# Side-chain chemistry at a minibinder interface with a glutaredoxin family protein

This site on a glutaredoxin family protein posed a problem of mixed chemistry. Nonpolar methionine and isoleucine side chains lay among amides and charged groups, across a helix and its neighboring loops. Covering nonpolar surface is generally favorable, but taking water away from a polar group is costly unless that group finds a new partner. A 74-residue helical minibinder had to meet both demands.

Target sequence: MVMIEIYTQNQCPPCTYVKQYFKDKNIPFVEKNIQQNQQYKIEMIDYNAMSTPLIKINESLIYQVDIDEIERILKREHYV

Starting binder sequence: NNLSPRERRIAELTAKIKPLMSEALDLLGYVQEMRAELSGKSKAEQDRILAPVTRKIATLRAKGSVLLAEAAAL

Predicted starting complex, target first:
């Protein structure tokens, strides 16, 4: 089972873009808005992320919107 | 409970890194909200207004990156 989590902030166009990407492909994900729950900010810091979005696919972390990298990881995890 | 010297050094570096990253993320959120509020102004004017904050973010990220590299080398 593939778990997808996206750490976001408000007023974040790259966050909006990557969420729409997963929605368009009917790929479920959990949004973790760091301004709505400080625990999500703590998680980002523990992952050494300095910007939103942070995209987590199972144990893989993607630190910027990179669709080729996202698709490569989805294929490796046998999701596509 | 007993940390090796390497583990203690990593913990010390981590304690320095975390507040830098926390402040950088908070300031980034502030900049993003301010750009939305300043959308009626030109990009150049927005950049001028926000320059002190964006410079602070860059400084925090640079310092955090140096400390992360030091921790990774242990």
């Amino acid at each position: 089972m593939v778990m997808i989590e996206i750490y976001t902030q408000n007023q974040c166009p790259p966050c909006t873009y990557v969420k729409q990407y997963f929605k368009d492909k009917n790929i479920p994900f959990v949004e973790k808005n760091i301004q709505q729950n400080q625990q999500y900010k703590i998680e980002m810091i523990d992952y050494n992320a300095m910007s939103t979005p942070l995209i987590k696919i199972n144990e893989s972390l993607i630190y910027q919107v990179d669709i080729d990298e996202i698709e490569r990881i989805l294929k490796r995890e046998h999701y596509v | 409970n007993n940390l090796s010297p390497r583990e203690r050094r990593i913990a010390e570096l981590t304690a320095k890194i975390k507040p830098l990253m926390s402040e950088a993320l908070d300031l980034l959120g502030y900049v993003q909200e301010m750009r939305a509020e300043l959308s009626g102004k030109s990009k150049a004017e927005q950049d001028r207004i926000l320059a002190p904050v964006t410079r602070k973010i860059a400084t925090l990220r640079a310092k955090g990156s140096v400390l992360l590299a030091e921790a990774a080398a242990l």

At the start, the binder's first helix laid Met21 and Leu25 across a patch that included target Ile34, Met44, Ile45 and Met50. Binder Lys18 and Asp26 formed salt bridges with target Asp46 and Lys41, respectively, while the second helix reached target Asn48 and Met50.

All structures and binding effects described here were predicted by computation, and none was measured. Each mutant was made from the running best and compared with it.

## 1. Glycine 64 to alanine

Changing binder glycine 64 to alanine made the modelled interaction much stronger. Both residues, in the second helix, only grazed target Met50, and binder Leu25 lost its contact with that methionine, so the contacts did not explain the gain. Alanine favors a helix more than glycine does, which may have helped in this particular sequence. The mutant became the running best.

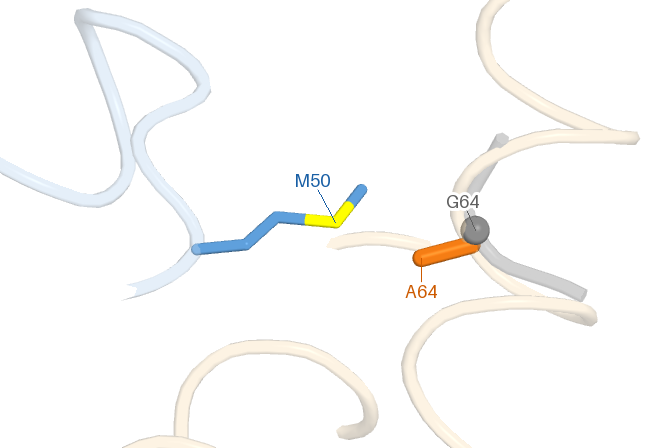
Glycine 64 to alanine beside target Met50, with the old residue in gray, the new in orange and the target's in blue. Only one of the repeated predictions is pictured each time, with dashes for its possible hydrogen bonds; the text goes by what most predictions agree on, which may be fewer bonds.

## 2. Glutamine 32 to asparagine

The replacement of glutamine 32 with asparagine was expected to enhance affinity. Either amide rested against target Gln11 from the first helix, but elsewhere binder Leu25 and Ala64 now packed against target Met50. The shorter side chain may have let the binder settle more closely. Asn32 was carried forward.

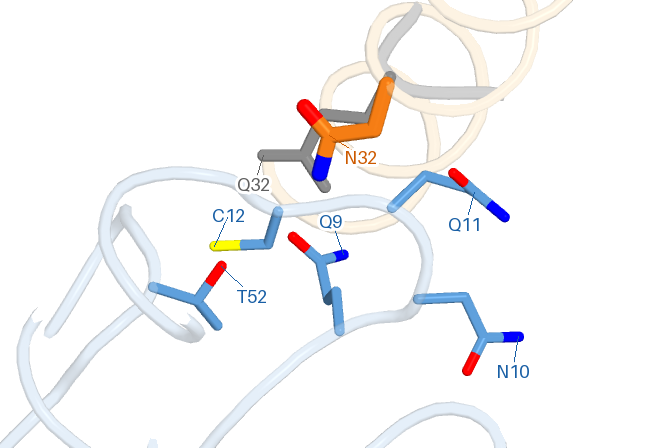
Glutamine 32 to asparagine, with target Gln9, Asn10, Gln11, Cys12 and Thr52.

## 3. Methionine 21 to isoleucine and alanine 71 to arginine

A mutant combining methionine 21 to isoleucine with alanine 71 to arginine was predicted to bind better. Ile21 kept methionine's contacts with target Ile45, Asn48 and Met50, giving up Ala49. Near the end of the second helix, Arg71 formed a hydrogen bond to target Asn48, where alanine had made no lasting contact. The less flexible nonpolar side chain, the new bond or both could have been responsible. Both replacements entered the running best.

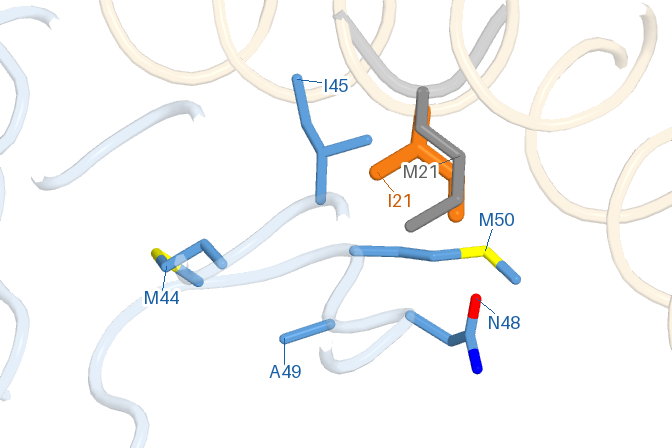
Methionine 21 to isoleucine, with target Met44, Ile45, Asn48, Ala49 and Met50.

## 4. Serine 22 to glutamine and asparagine 32 to valine

Together, serine 22 to glutamine and asparagine 32 to valine produced a large predicted loss. Position 22 traded a hydrogen bond to target Lys41 for packing against Ile45, and position 32 moved from target Gln11 to Asn10 and Gln35. Binder Leu25 gained target Lys41 but lost Ile34, Ser51 and its backbone hydrogen bond to Gln9. This suggested that the first helix had shifted, although neither replacement could be blamed alone. Neither was kept.

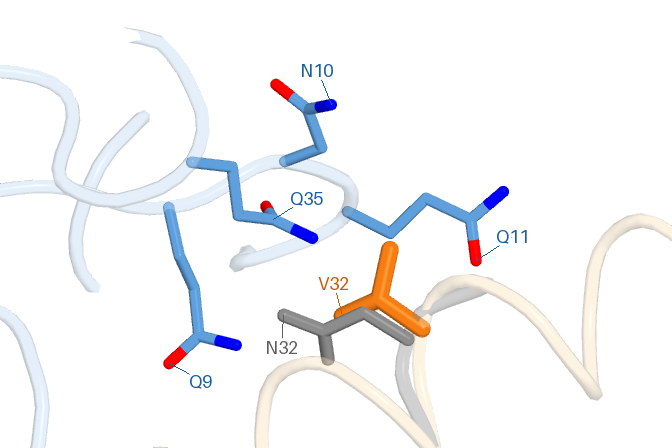
Asparagine 32 to valine near target Asn10, Gln11 and Gln35, with the old binder laid onto the new pose.

## 5. Asparagine 32 to aspartate

Converting asparagine 32 to aspartate weakened the modelled interaction. Contact with target Gln11 persisted, and binder Ser22 gained one with target Ile45. Because aspartate has nearly the shape of asparagine, the likely cost was a negative charge partly shielded from water beside a loop of neutral amides. Asn32 stayed.

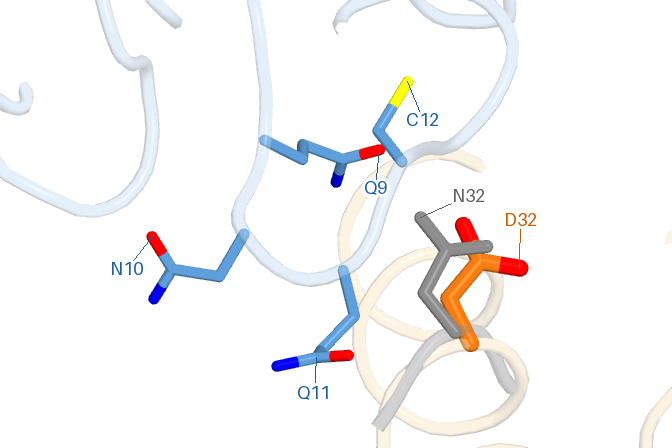
Asparagine 32 to aspartate, with target Gln9, Asn10, Gln11 and Cys12.

## 6. Isoleucine 21 to lysine

The change from isoleucine 21 to lysine was predicted to destabilize the complex greatly. Lysine still lay against target Ile45, Asn48 and Met50, and even added hydrogen bonds to Asn48 and the Ile45 backbone, while binder Leu68 lost touch with Asn48. Those bonds probably could not repay the cost of burying a charge against a largely nonpolar patch. The mutant was set aside.

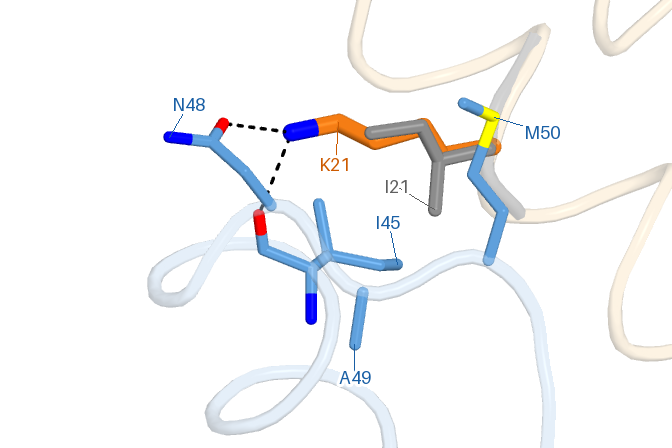
Isoleucine 21 to lysine among target Ile45, Asn48, Ala49 and Met50.

## 7. Arginine 71 to tryptophan

Affinity was expected to fall on changing arginine 71 to tryptophan. The hydrogen bond to target Asn48 disappeared, and the indole ring found no steady partner. A new bond from binder Arg61 to target Ser51 apparently did not compensate. Arginine, which was retained, seemed better suited to reaching the target's amide with its long chain and polar tip.

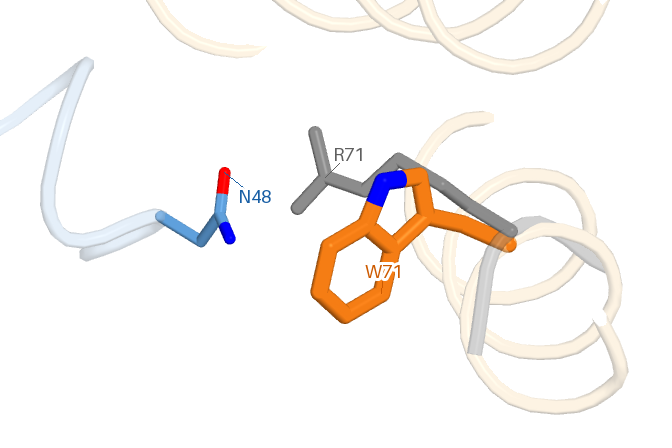
Arginine 71 to tryptophan, with target Asn48.

## 8. Serine 65 to alanine

Replacing serine 65 with alanine left predicted binding about the same. Both side chains merely brushed target Met50 from the second helix, so the hydroxyl appeared to contribute little to the interface. The running best kept serine.

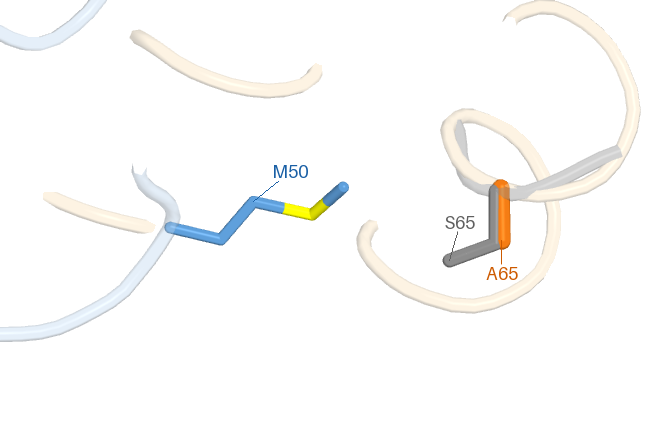
Serine 65 to alanine beside target Met50.

## 9. Lysine 18 to isoleucine and leucine 25 to glutamine

The mutant carrying lysine 18 to isoleucine and leucine 25 to glutamine was predicted to bind far worse. Lys18 had touched target Ile45 and paired with Asp46, while Leu25 had nestled among target Ile34, Met44, Met50 and Ser51. The new binder could not be placed reliably, so its contacts were unknown. Removing the salt bridge, putting an amide on nonpolar surface, or both might have caused the loss. The pair was dropped.

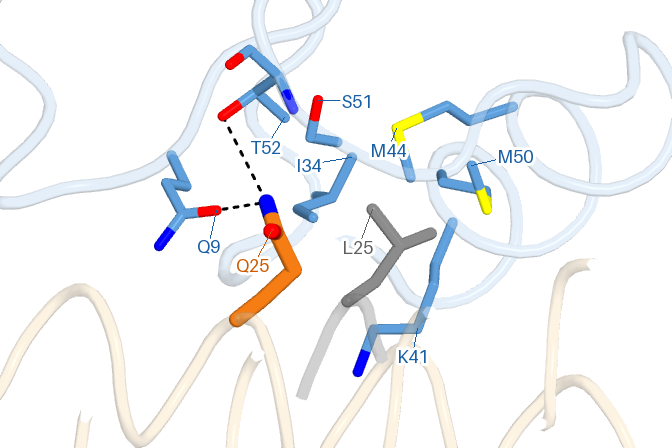
Leucine 25 to glutamine, with target residues including Gln9, Ile34, Met44, Met50 and Ser51.

## 10. Alanine 64 to glycine

Returning alanine 64 to glycine made no clear difference to the modelled interaction. Packing against target Met50 faded to a glancing touch, and binder Arg61 gained a hydrogen bond to target Ser51. The opposite replacement had given a large predicted gain in the starting binder, so alanine's value seemed to depend on the rest of the sequence, which had since changed. Ala64 remained.

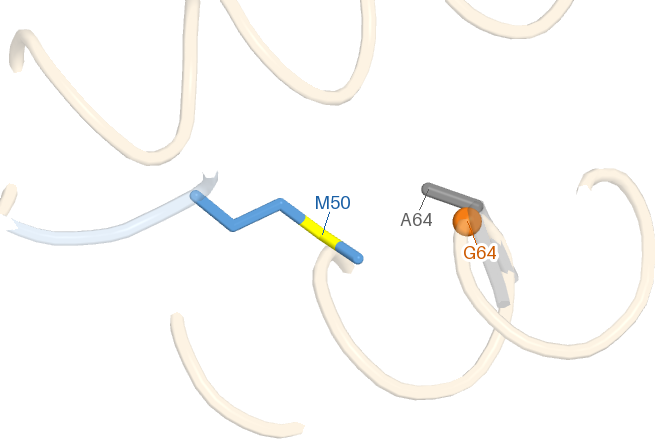
Alanine 64 to glycine, with target Met50.

## 11. Leucine 28 to serine

Changing leucine 28 to serine was predicted to be roughly neutral. Leucine had leaned on target Ser51, whereas serine formed a hydrogen bond to target Gln9, and binder Asn32 gained one to the backbone of target Asn10. Polar bonding plausibly offset the lost packing at this point on the first helix. The replacement was not carried forward.

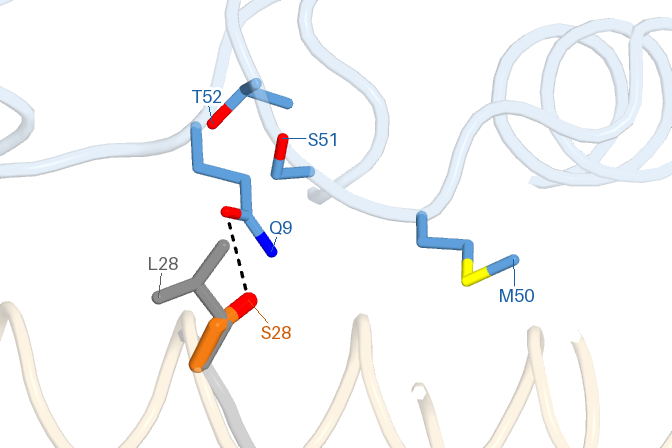
Leucine 28 to serine, with target Gln9, Met50, Ser51 and Thr52.

## 12. Serine 65 to histidine

Expected affinity held steady when serine 65 was changed to histidine. The ring packed against target Met50, which serine had hardly reached. There was evidently room for a larger side chain, but added contact alone brought no predicted benefit, and Ser65 stayed.

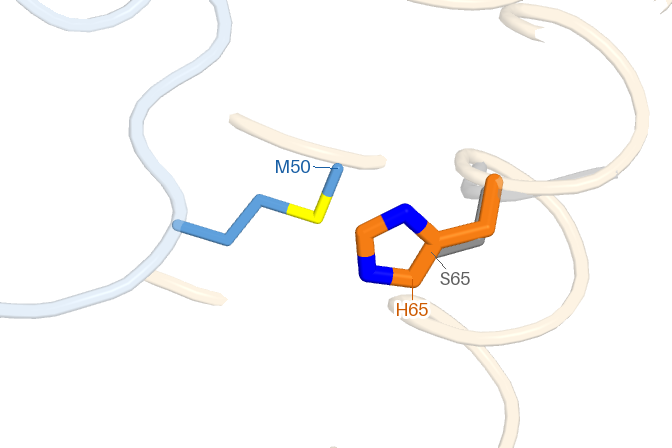
Serine 65 to histidine beside target Met50.

## 13. Leucine 68 to proline

The replacement of leucine 68 with proline was predicted to destabilize the complex. Leucine had rested on target Asn48, while proline made no persistent contact. Proline also lacks the backbone NH used in helical hydrogen bonding, so it may have distorted the second helix. Leu68 was kept.

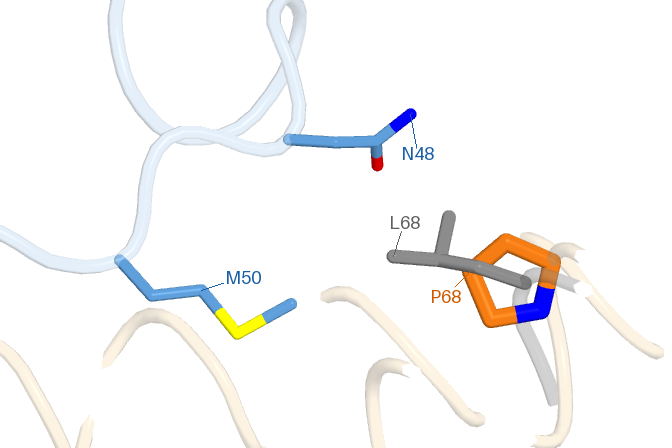
Leucine 68 to proline, with target Asn48 and Met50.

## 14. Glutamate 33 to histidine

Neither a gain nor a loss was predicted for glutamate 33 to histidine. Glutamate's hydrogen bond from the first helix to target Gln35 gave way to a faint contact with target Gln11. The bond was probably worth little, as is common where water can serve either partner. The running best was unchanged.

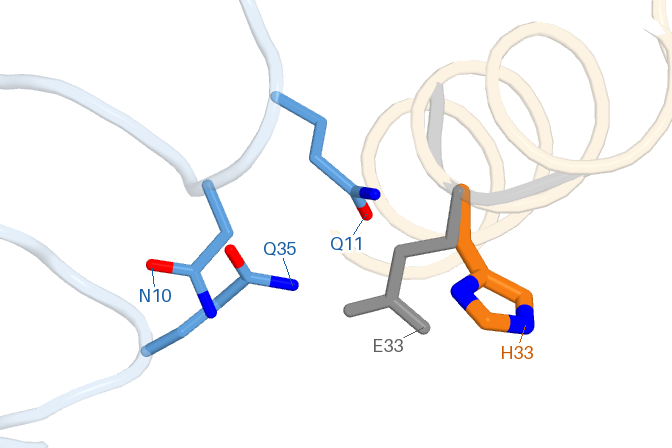
Glutamate 33 to histidine, with target Asn10, Gln11 and Gln35.

## 15. Leucine 25 to tyrosine

Changing leucine 25 to tyrosine was expected to reduce affinity sharply. Leucine had fitted among target Ile34, Met44, Met50 and Ser51, with a backbone hydrogen bond to Gln9, but no trustworthy bound arrangement emerged for tyrosine. Its rigid ring and hydroxyl were presumably too bulky or too polar for that space. Leu25 was retained.

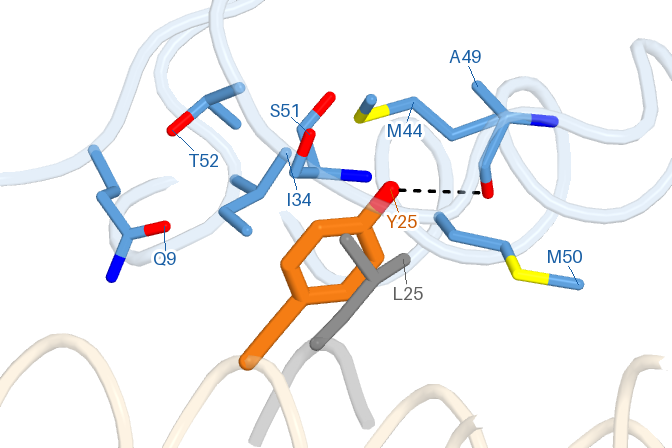
Leucine 25 to tyrosine, with target residues including Ile34, Met44, Met50 and Ser51.

## 16. Arginine 61 to valine

With arginine 61 changed to valine, the binder was predicted to bind about as well as before. Arginine, in the second helix, had both packed against target Met50 and donated a hydrogen bond to its backbone. Valine preserved only the packing, suggesting that the bond was dispensable. Arg61 stayed in the running best.

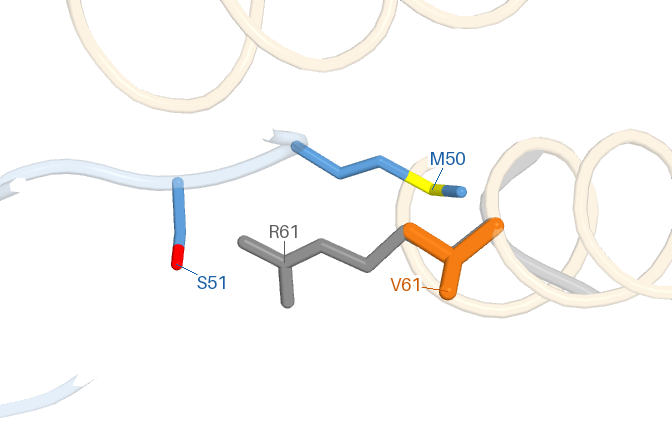
Arginine 61 to valine, with target Met50 and Ser51.

## 17. Isoleucine 21 to phenylalanine

The modelled interaction became much weaker on changing isoleucine 21 to phenylalanine. The ring touched target Ile45, Asn48 and Met50, as isoleucine had, and added Ala49, so the contacts alone did not explain the loss. A broad, rigid ring may have fitted poorly where aliphatic chains were accommodated. The mutant was not kept.

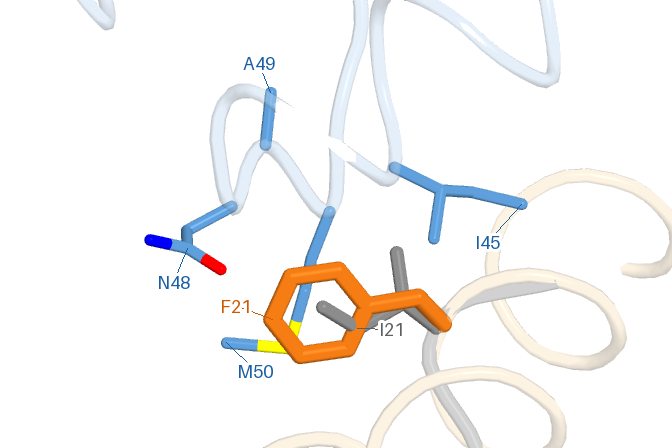
Isoleucine 21 to phenylalanine among target Ile45, Asn48, Ala49 and Met50.

## 18. Isoleucine 21 to glutamine and leucine 68 to glutamine

Pairing isoleucine 21 to glutamine with leucine 68 to glutamine gave a predicted loss. Gln21 kept contact with target Ile45 and Met50 and formed hydrogen bonds to the Ile45 and Ala49 backbones, but it left Asn48, which Gln68 now only skimmed. Binder Leu25 and Arg61 gained contacts with target Lys41 and Ser51, respectively. The new bonds may not have made up for poorer nonpolar packing, though the share of each replacement was unresolved. Neither was adopted.

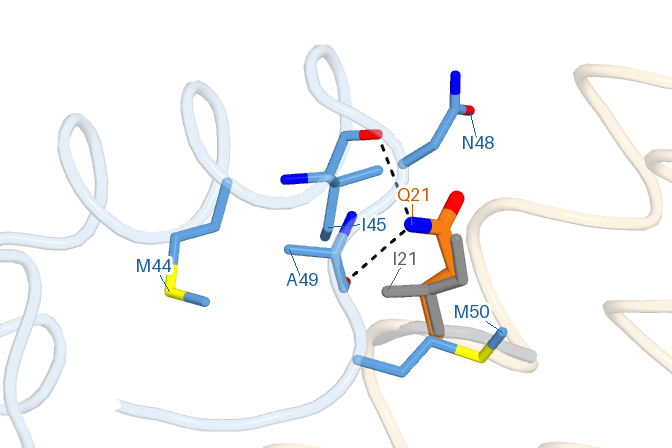
Isoleucine 21 to glutamine, with target Met44, Ile45, Asn48, Ala49 and Met50.

## 19. Arginine 61 to leucine

The arginine 61 to leucine mutant was predicted to bind worse. Like valine, leucine touched target Met50 without the backbone hydrogen bond, but this time binder Ile21, Leu25 and Ala64 all lost their packing against that methionine. Leucine branches farther from the backbone than valine and may have nudged Met50 away from its other partners. Arginine was retained.

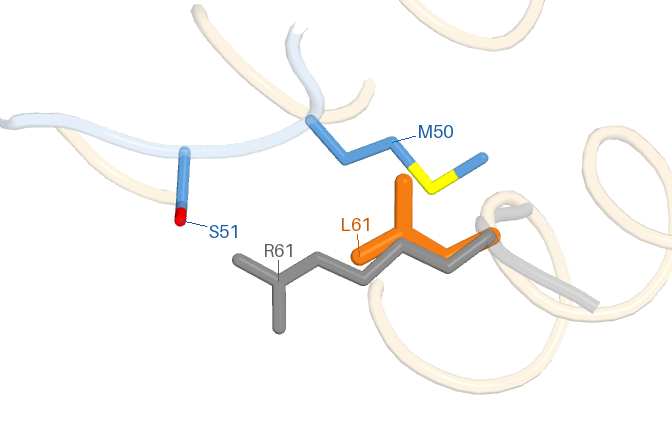
Arginine 61 to leucine, with target Met50 and Ser51.

## The resulting binder and the target's preferences

The best design overall was mutant 3, which was predicted to bind far better than the start. It carried glycine 64 to alanine, glutamine 32 to asparagine, methionine 21 to isoleucine and alanine 71 to arginine, and its interface was modelled with confidence.

Final binder sequence: NNLSPRERRIAELTAKIKPLISEALDLLGYVNEMRAELSGKSKAEQDRILAPVTRKIATLRAKASVLLAERAAL

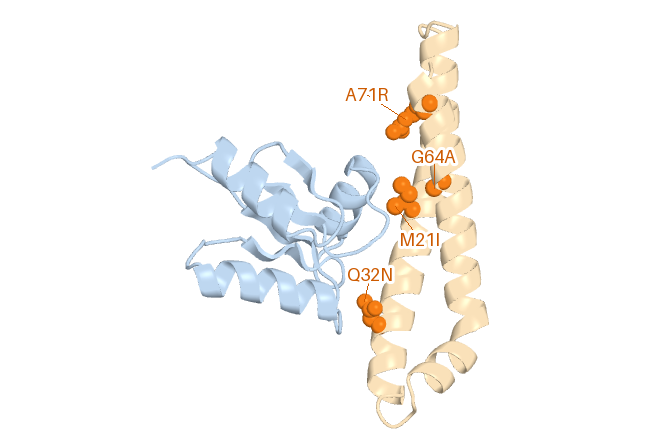
The whole final complex, with the target in pale blue, the binder in pale orange and side chains that differ from the start as orange spheres.

The predictions favored a core of medium-sized aliphatic side chains, with binder Ile21 and Leu25 covering target Ile34, Met44, Ile45 and Met50. Around it, they favored a short neutral amide at binder position 32 beside target Gln11, and leucine at 68 with arginine at 71 against target Asn48. Alanine was the safer choice at 64, although its advantage depended on context. The salt bridges from binder Lys18 and Asp26 persisted in the final complex, but neither was tested alone.

Binder positions 28, 33 and 65 tolerated the replacements tried, and 61 accepted arginine or valine, both of which preserved the packing around target Met50. The predictions argued against aromatic rings at 21 or 25, lysine at 21, aspartate at 32, leucine at 61, proline at 68 and tryptophan at 71. Glutamine in the core was also suspect, although it appeared only in double mutants. At the center of this site, they favored a well-fitting nonpolar shape over extra hydrogen bonds.